# Nanobody mutants against a Bacillaceae SCP2 domain-containing protein

The target is an SCP2 domain-containing protein from Bacillaceae.

Target sequence: MHKQLSMIQEACQERTHLHSILPADPVGVLLEDEHEHWLLTISKEGVVFSNEDFQPWQLKVSAKEGNMAQCLAGEQRLFLYNRMGKLDISGLYRLQLWFESLLWLCREYD

Starting nanobody, numbered sequentially rather than by an antibody scheme: EVQLVESGGGLVQAGGSLRLSCVASGIGADLKFMAWYRQPPGNERDWVATIFGSTTQYADSVKGRFTVSRDNAKNTLYLQMNSLEPEDTATYYCWDLIKKIWGQGTLVTVSS

Structure prediction before any mutation:
Amino acid sequence: MHKQLSMIQEACQERTHLHSILPADPVGVLLEDEHEHWLLTISKEGVVFSNEDFQPWQLKVSAKEGNMAQCLAGEQRLFLYNRMGKLDISGLYRLQLWFESLLWLCREYD
Amino acid sequence: EVQLVESGGGLVQAGGSLRLSCVASGIGADLKFMAWYRQPPGNERDWVATIFGSTTQYADSVKGRFTVSRDNAKNTLYLQMNSLEPEDTATYYCWDLIKKIWGQGTLVTVSS
């Protein structure tokens, strides 16, 4: 997970077109797979992530490692994987849509 | 390397107030993304408050009673604790969200 989270952090820092969708108040996204959990915190003022942080979260995504990696890379829609039973999402629907858009906008370009 | 040192803990009566300090030292010390945690005796470490840039967030159990702030000129993070209750008894730690380092802790005891 660390590599994908670093890519999201860098994209949010470097890609100025993302600034319009970054929230003013921090949003915490808890990401869990079979092996580890990570808290990703995102706002206009910064993006941080840690596996040692226990702050509250507003969105939780749980999936198997391979499915998680594809979703975090922005290669697959969260809602498609959720309908297929390949990941679980909890939190406000507006935040779920926002995070799916963020991941798509953070993906590597080719 | 950045180091965090908490101070200001002690014994206080219920209803009282304390102000905790967390002094950051070392090259690259920055208090932009910081948090306070506490560990009650015999329990796990609980989140208390976060300062994330210009935004602050608080655990429900302390909201309205505790205030986090920082003084960048002194490289110091503060936790103002008012209307203290016996349940606030814990060792209080500061946490750097970027550098992922803990301070050593300062003990707060609230007597009834």

All structures and binding outcomes here are computer predictions, not measurements.

## Phenylalanine 52 to arginine, tryptophan 95 to tyrosine

Replacing phenylalanine 52 with arginine and tryptophan 95 with tyrosine gives a far poorer predicted binder than the starting nanobody, our initial reference. In the reference, Phe52 of CDR2 covers the target's Pro26, Thr41, Ser43, Gly46 and Val48, while Trp95 of CDR3 meets its Glu52. The mutant cannot be placed reliably. Arginine may suit that uncharged patch badly, but the two effects are inseparable.

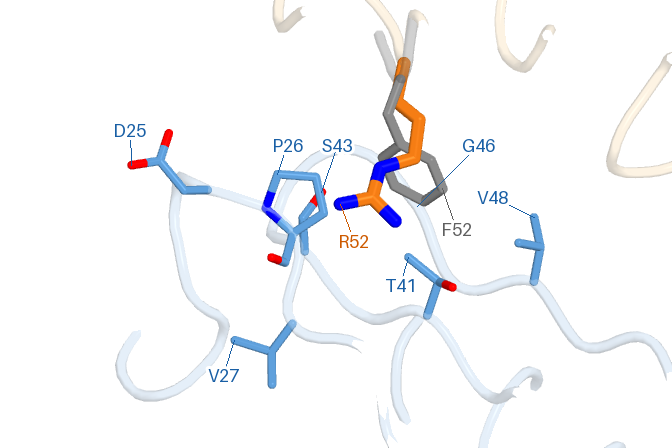
Phenylalanine 52 (gray) to arginine (orange), laid onto the reference pose, near target Pro26, Thr41, Ser43 and Val48 (blue). Only one of the repeated predictions is pictured each time, with dashes for its possible hydrogen bonds; some don't hold up in repeat predictions, and the text doesn't count them.

## Phenylalanine 33 to leucine, threonine 50 to aspartate

Phenylalanine 33 to leucine with threonine 50 to aspartate is predicted to impair binding severely. Phe33 in CDR1 rests against target Glu45 and Gly46, and Thr50 in CDR2 touches and hydrogen-bonds to target Gln55. No dependable pose emerges. Losing the ring or adding charge near an acidic surface could be responsible, so the reference stands.

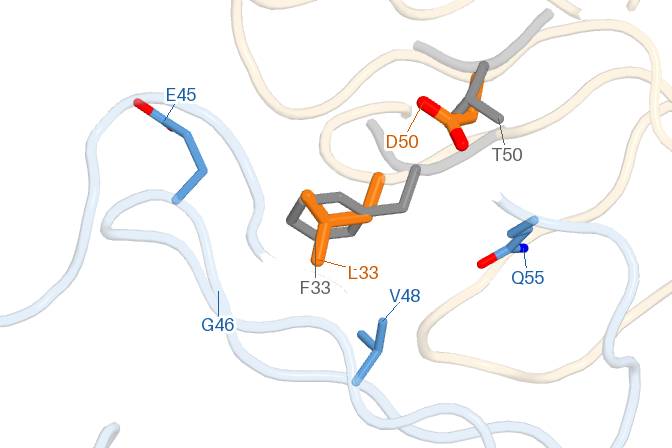
Phenylalanine 33 to leucine and threonine 50 to aspartate, with target Glu45, Gly46, Val48 and Gln55.

## Serine 54 to histidine

Serine 54 to histidine, in CDR2, leaves predicted binding about the same. Ser54 hydrogen-bonds to target Glu45 through both backbone and side chain. Histidine keeps the side-chain bond and leans against the glutamate, while binder Gln57 reaches target Pro26. The exchange looks even, and serine stays.

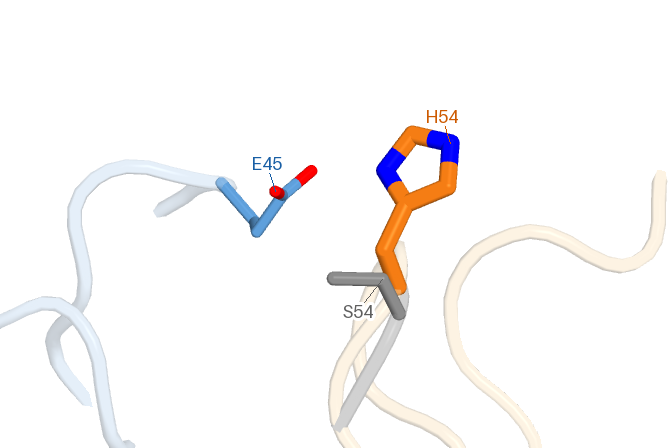
Serine 54 to histidine beside target Glu45.

## Phenylalanine 33 to serine

With phenylalanine 33 changed to serine, the nanobody is a much poorer predicted binder. Its placement becomes uncertain, presumably because a small hydroxyl side chain cannot cover target Glu45 and Gly46 as the ring does. Glycine leaves the backbone exposed, offering a natural seat for a flat ring.

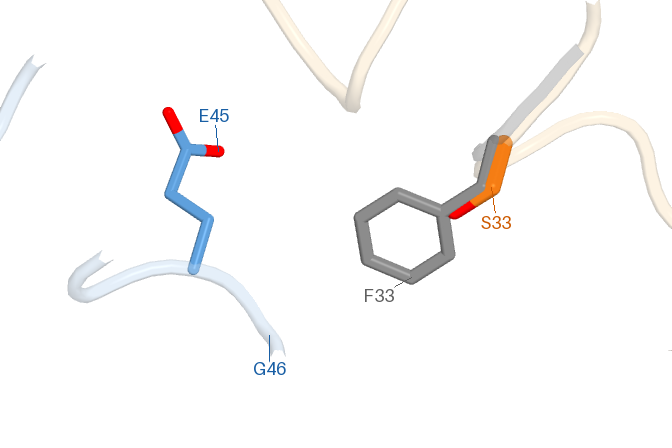
Phenylalanine 33 to serine, laid onto the reference pose, with target Glu45 and Gly46.

## Phenylalanine 33 to asparagine, threonine 55 to serine

Combining phenylalanine 33 to asparagine with threonine 55 to serine greatly impairs predicted binding. A polar amide replaces the ring, and CDR2 loses a methyl group where Thr55 touches target Pro26. There is no trustworthy complex to inspect, though the previous mutant suggests that losing the ring could suffice.

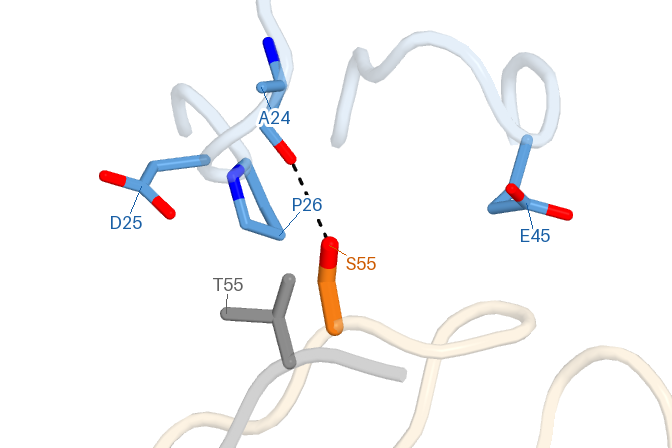
Threonine 55 to serine near target Ala24, Asp25, Pro26 and Glu45.

## Threonine 50 to glutamine, glycine 53 to arginine

The mutant carrying threonine 50 to glutamine and glycine 53 to arginine is a far poorer predicted binder. Both replacements add bulk to CDR2, where Thr50 bonds to target Gln55 and Gly53 only grazes target Glu45. Arginine might in principle pair with that glutamate, but no convincing pose forms, and neither replacement can be singled out.

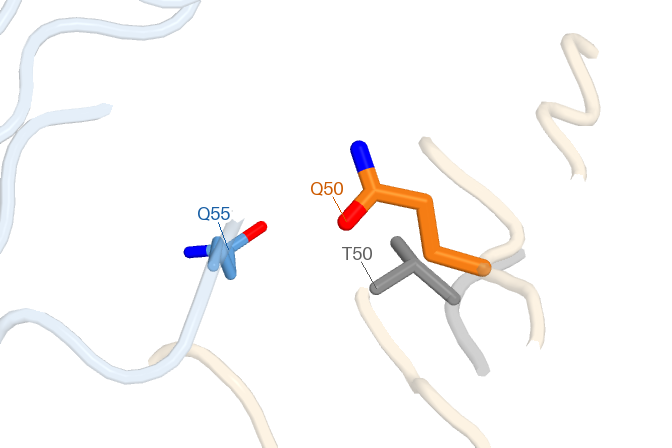
Threonine 50 to glutamine beside target Gln55.

## Phenylalanine 33 to isoleucine, threonine 55 to serine

Phenylalanine 33 to isoleucine together with threonine 55 to serine is predicted to impair binding, though less drastically. Ile33 touches target Val48 instead of Glu45 and Gly46. Ser55 keeps the contact with target Pro26 and adds a hydrogen bond to Asp25. However, binder Ser54 loses both bonds to target Glu45, and binder Ile98 leaves Val48. The weakened hold on Glu45 may outweigh the gains, and the reference is unchanged.

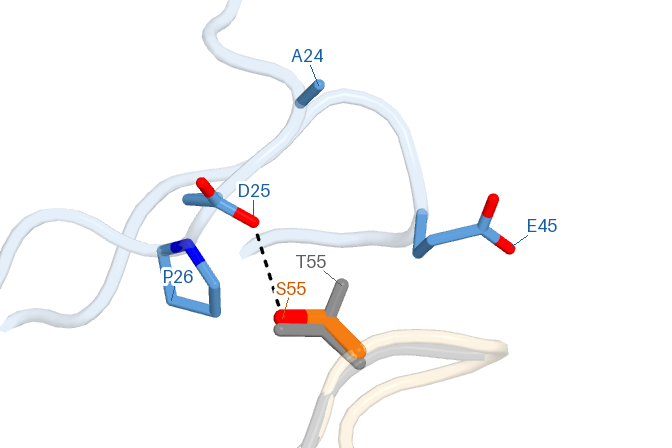
Threonine 55 to serine, with target Ala24, Asp25, Pro26 and Glu45.

## Phenylalanine 52 to threonine

Changing phenylalanine 52 to threonine sharply impairs predicted binding. The mutant finds no well-defined pose. The ring spans target Pro26 and the strand residues Thr41, Ser43, Gly46 and Val48, and a short, branched side chain probably cannot bridge them.

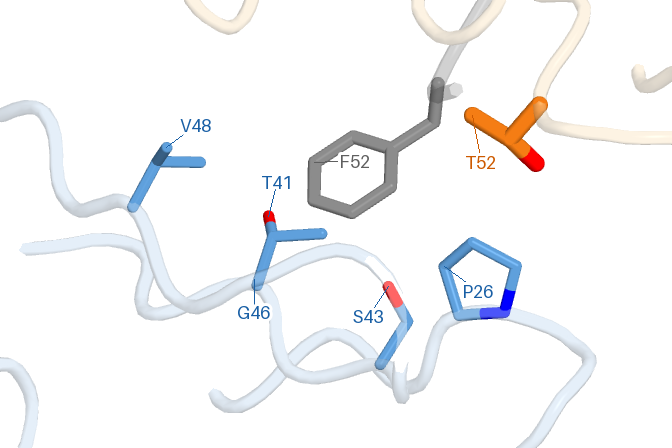
Phenylalanine 52 to threonine, with target Pro26, Thr41, Ser43, Gly46 and Val48.

## Phenylalanine 33 to methionine, serine 54 to arginine

Phenylalanine 33 to methionine plus serine 54 to arginine makes a much poorer predicted binder. Both original residues engage target Glu45, one by packing and the other by hydrogen bonding. Despite the prospect of a salt bridge, the mutant has no reliable placement, and either replacement could be the cause.

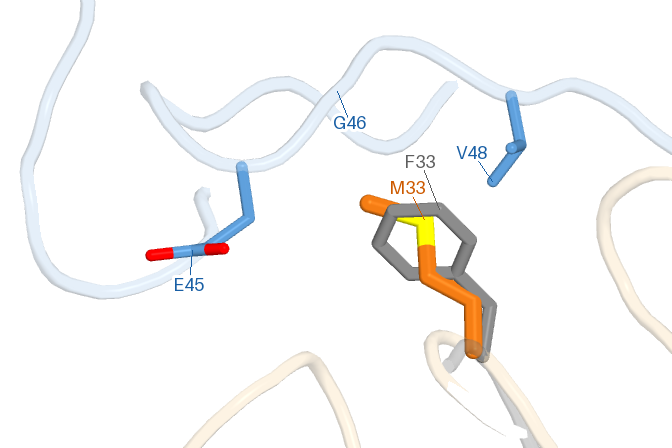
Phenylalanine 33 to methionine near target Glu45, Gly46 and Val48.

## Threonine 50 to alanine

Threonine 50 to alanine is predicted to impair binding greatly. Alanine lacks the hydroxyl that bonds to target Gln55, and it fills less space. Without a credible pose, we cannot tell whether the bond, the packing or support for CDR2 matters most.

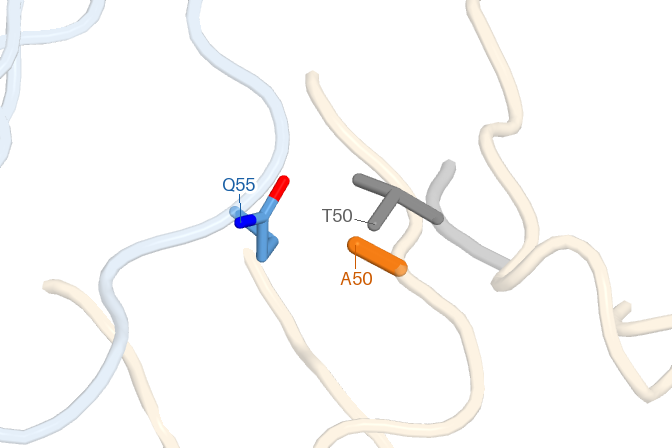
Threonine 50 to alanine beside target Gln55.

## Leucine 97 to serine

Predicted binding is essentially unchanged by leucine 97 to serine, in CDR3. Serine still touches target Val48, as leucine did. Binder Ile98 leaves that valine while Phe33 reaches it, and hydrogen bonds appear from binder Lys32 to the target's Glu45 backbone and from Trp95 to target Asp53. Leucine seems to contribute little that its neighbors cannot make up. The starting design remains the reference.

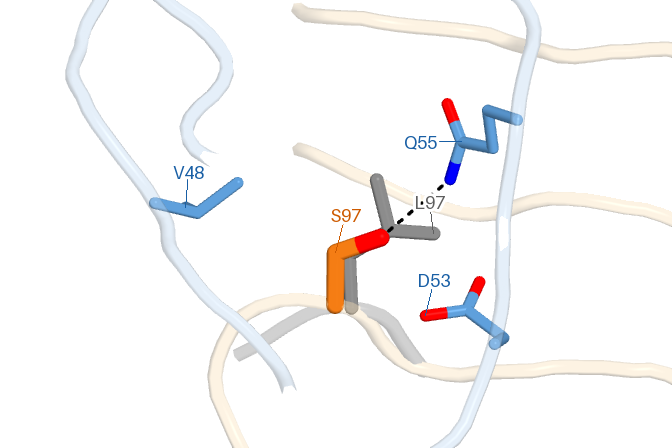
Leucine 97 to serine, with target Val48, Asp53 and Gln55.

## Threonine 50 to leucine, leucine 97 to tyrosine

Threonine 50 to leucine with leucine 97 to tyrosine yields a better predicted binder. Leu50 gives up target Gln55 for a nonpolar contact with Pro56, and Tyr97 takes over the contact with target Val48. Binder Phe33 also reaches Val48, and Gln57 bonds to the target's Pro26 backbone.

Meanwhile, framework Tyr37 loses its bond to the target's Phe54 backbone, and binder Thr55 and Ile98 lose their contacts. These mixed changes do not reveal which replacement helps. Both are carried into the new reference.

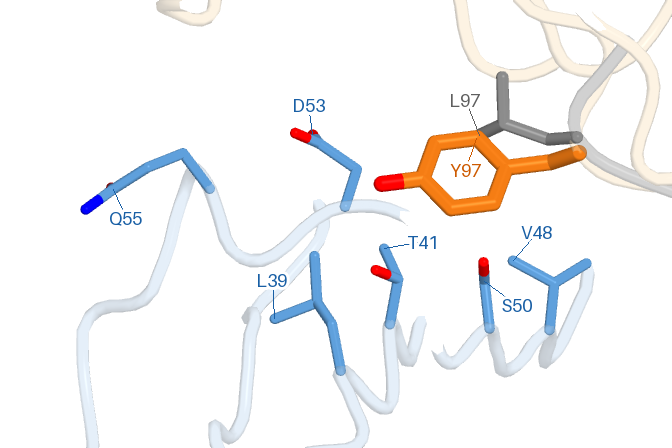
Leucine 97 to tyrosine among target Leu39, Thr41, Val48, Ser50, Asp53 and Gln55.

## Tryptophan 95 to glycine

Against this new reference, tryptophan 95 to glycine is predicted to impair binding severely. Tryptophan lies against target Glu52, whereas glycine makes no lasting contact. Binder Phe33 also leaves target Glu45 and Gly46, and Tyr37 loses its bond to target Asp53. Fresh contacts with target Phe54 and Pro26 do not compensate. Such widespread shifts suggest that the indole helps seat the whole binding face.

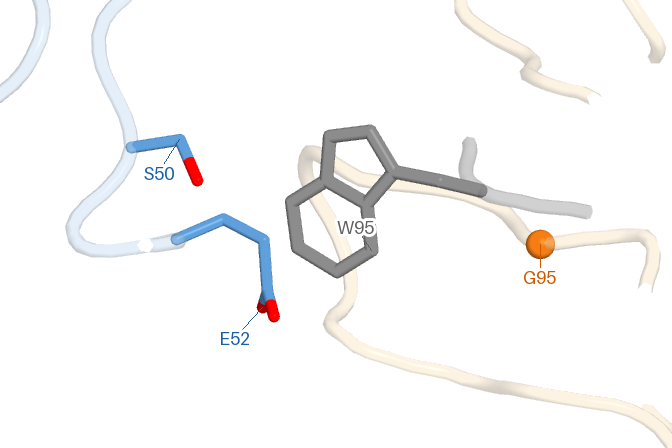
Tryptophan 95 to glycine near target Ser50 and Glu52.

## Leucine 50 to threonine

Returning leucine 50 to threonine is predicted to improve binding. Leucine rested on target Pro56, while threonine only brushes Gln55 and Pro56, so the benefit seems indirect. Binder Tyr37 again touches target Phe54 and bonds to its backbone, and binder Thr55 returns to Pro26. The bonds from Tyr37 to target Asp53 and from Gln57 to target Pro26 disappear.

Threonine may be the size that lets its neighbors settle, with alanine too small and leucine somewhat large. This mutant becomes the reference. It differs from the start only at position 97, which credits the overall gain to tyrosine.

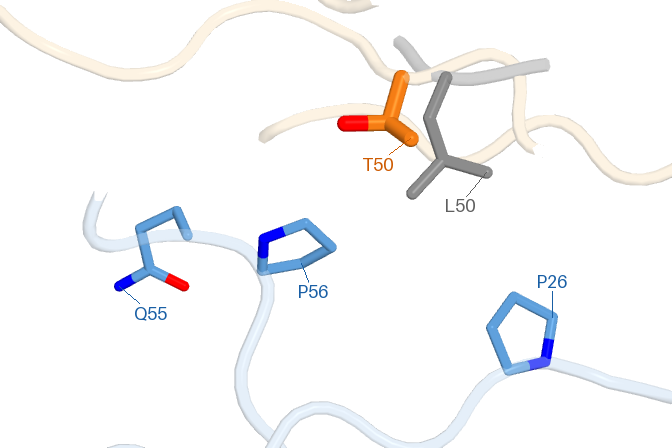
Leucine 50 to threonine, with target Pro26, Gln55 and Pro56.

## Tyrosine 97 to glutamine

The tyrosine 97 to glutamine mutant is a far poorer predicted binder. In the current reference, Tyr97 lies against target Val48 and Asp53 and hydrogen-bonds to the Gln55 backbone. Glutamine bonds to Gln55 but supplies neither packing contact. Binder Tyr37 also loses its hold on target Asp53 and the Gln55 backbone, and Trp95 leaves target Ser50. Tyrosine's advantage is probably to combine a broad ring with a polar tip, which leucine, serine and glutamine cannot do.

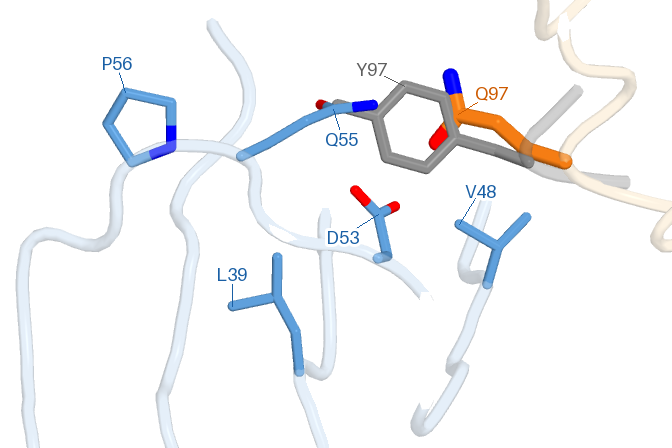
Tyrosine 97 to glutamine, with target Leu39, Val48, Asp53, Gln55 and Pro56.

## Glycine 53 to asparagine

Glycine 53 to asparagine greatly impairs predicted binding. The mutant cannot be positioned with confidence, and glycine's faint contact with target Glu45 hardly explains why. Perhaps CDR2 needs a backbone conformation that favors glycine, or has no room for a side chain here.

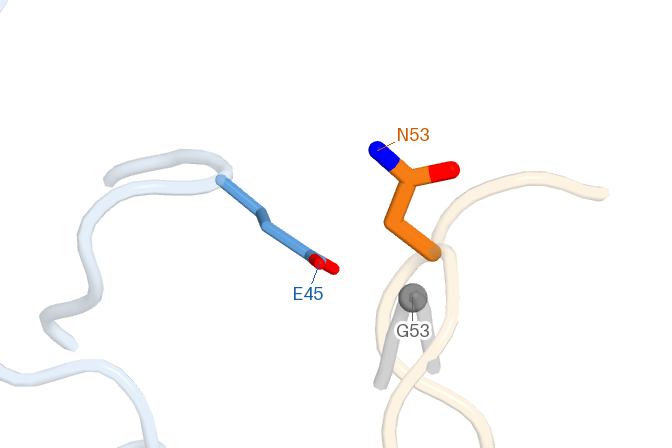
Glycine 53 to asparagine beside target Glu45.

## Phenylalanine 52 to tyrosine

Replacing phenylalanine 52 with tyrosine produces a much poorer predicted binder. Only a hydroxyl is added to the ring that sits among target Pro26, Thr41, Ser43 and Val48, yet no secure pose remains. The fit may be too snug for it, or the hydroxyl may be buried without a partner.

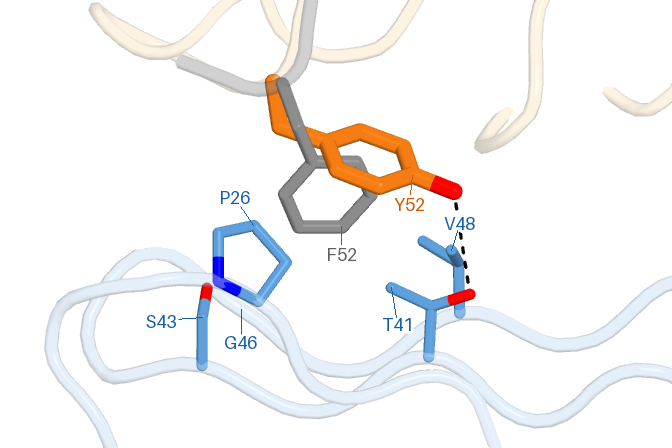
Phenylalanine 52 to tyrosine, with target Pro26, Thr41, Ser43, Gly46 and Val48.

## Glycine 53 to leucine, tyrosine 97 to phenylalanine

Together, glycine 53 to leucine and tyrosine 97 to phenylalanine are predicted to impair binding severely. The first adds bulk near target Glu45, and the second removes the hydroxyl available to the target's Gln55 backbone. The pose is unresolved. Since replacing Gly53 alone was already damaging, this mutant does not establish the hydroxyl's worth.

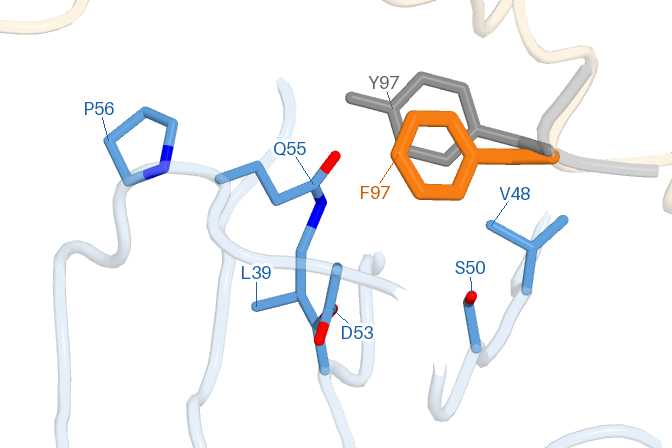
Tyrosine 97 to phenylalanine near target Val48, Ser50, Asp53 and Gln55.

## Phenylalanine 33 to methionine

On its own, phenylalanine 33 to methionine gives a far poorer predicted binder. Methionine keeps the ring's contacts with target Gly46 and Val48 but misses Glu45. Binder Ser54 loses its backbone bond to that glutamate, Phe52 leaves target Val48, and Tyr37 loses its bond to the target's Phe54 backbone. A new contact between binder Thr55 and target Asp25 does not make up for this. Hydrophobicity alone seems insufficient, and the ring's shape probably matters.

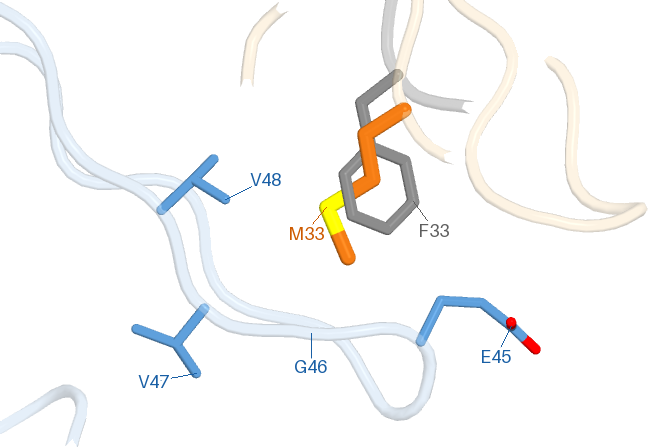
Phenylalanine 33 to methionine, with target Glu45, Gly46, Val47 and Val48.

## The overall best design

The best design carries a single replacement, leucine 97 to tyrosine. It is a far better predicted binder than the start, with a confidently modelled interface.

Final sequence: EVQLVESGGGLVQAGGSLRLSCVASGIGADLKFMAWYRQPPGNERDWVATIFGSTTQYADSVKGRFTVSRDNAKNTLYLQMNSLEPEDTATYYCWDYIKKIWGQGTLVTVSS

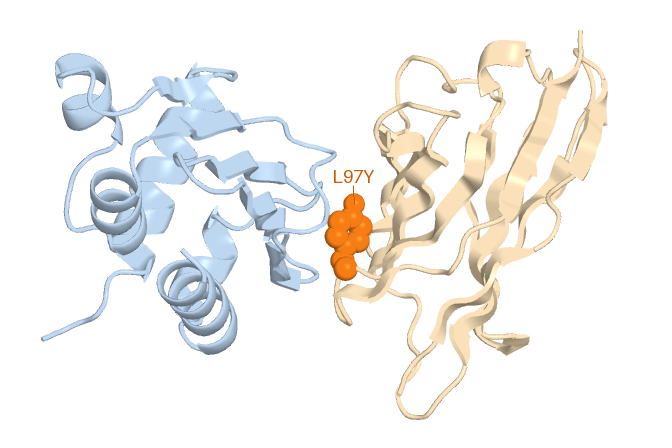
The final complex, with the target pale blue, the binder pale orange and the leucine 97 to tyrosine replacement as orange spheres.

## What this target wants from a binder

The predictions favor aromatic side chains over the target's strands and adjoining loops. On the binder, that means Phe52 against the Pro26, Thr41, Ser43 and Val48 patch, Phe33 over Glu45, Gly46 and Val48, and Trp95 against Ser50, Glu52 and Asp53. Position 97 does best with tyrosine, which reaches from target Val48 to Asp53 and the Gln55 backbone.

In CDR2, the predictions favor threonine at 50, glycine at 53 and a hydrogen-bond donor at 54 for target Glu45, with serine and histidine about equal. Binder Tyr37, Trp47, Lys100 and Trp102 complete the modelled interface along target Phe49 to Pro56, though none was varied.

The changes to avoid, by these predictions, are removing the rings at 33, 52, 95 or 97, adding a hydroxyl to Phe52, shrinking Thr50 to alanine and giving position 53 a side chain. Arginine appears only in much poorer predicted binders despite the acidic surface, although it was never tried alone.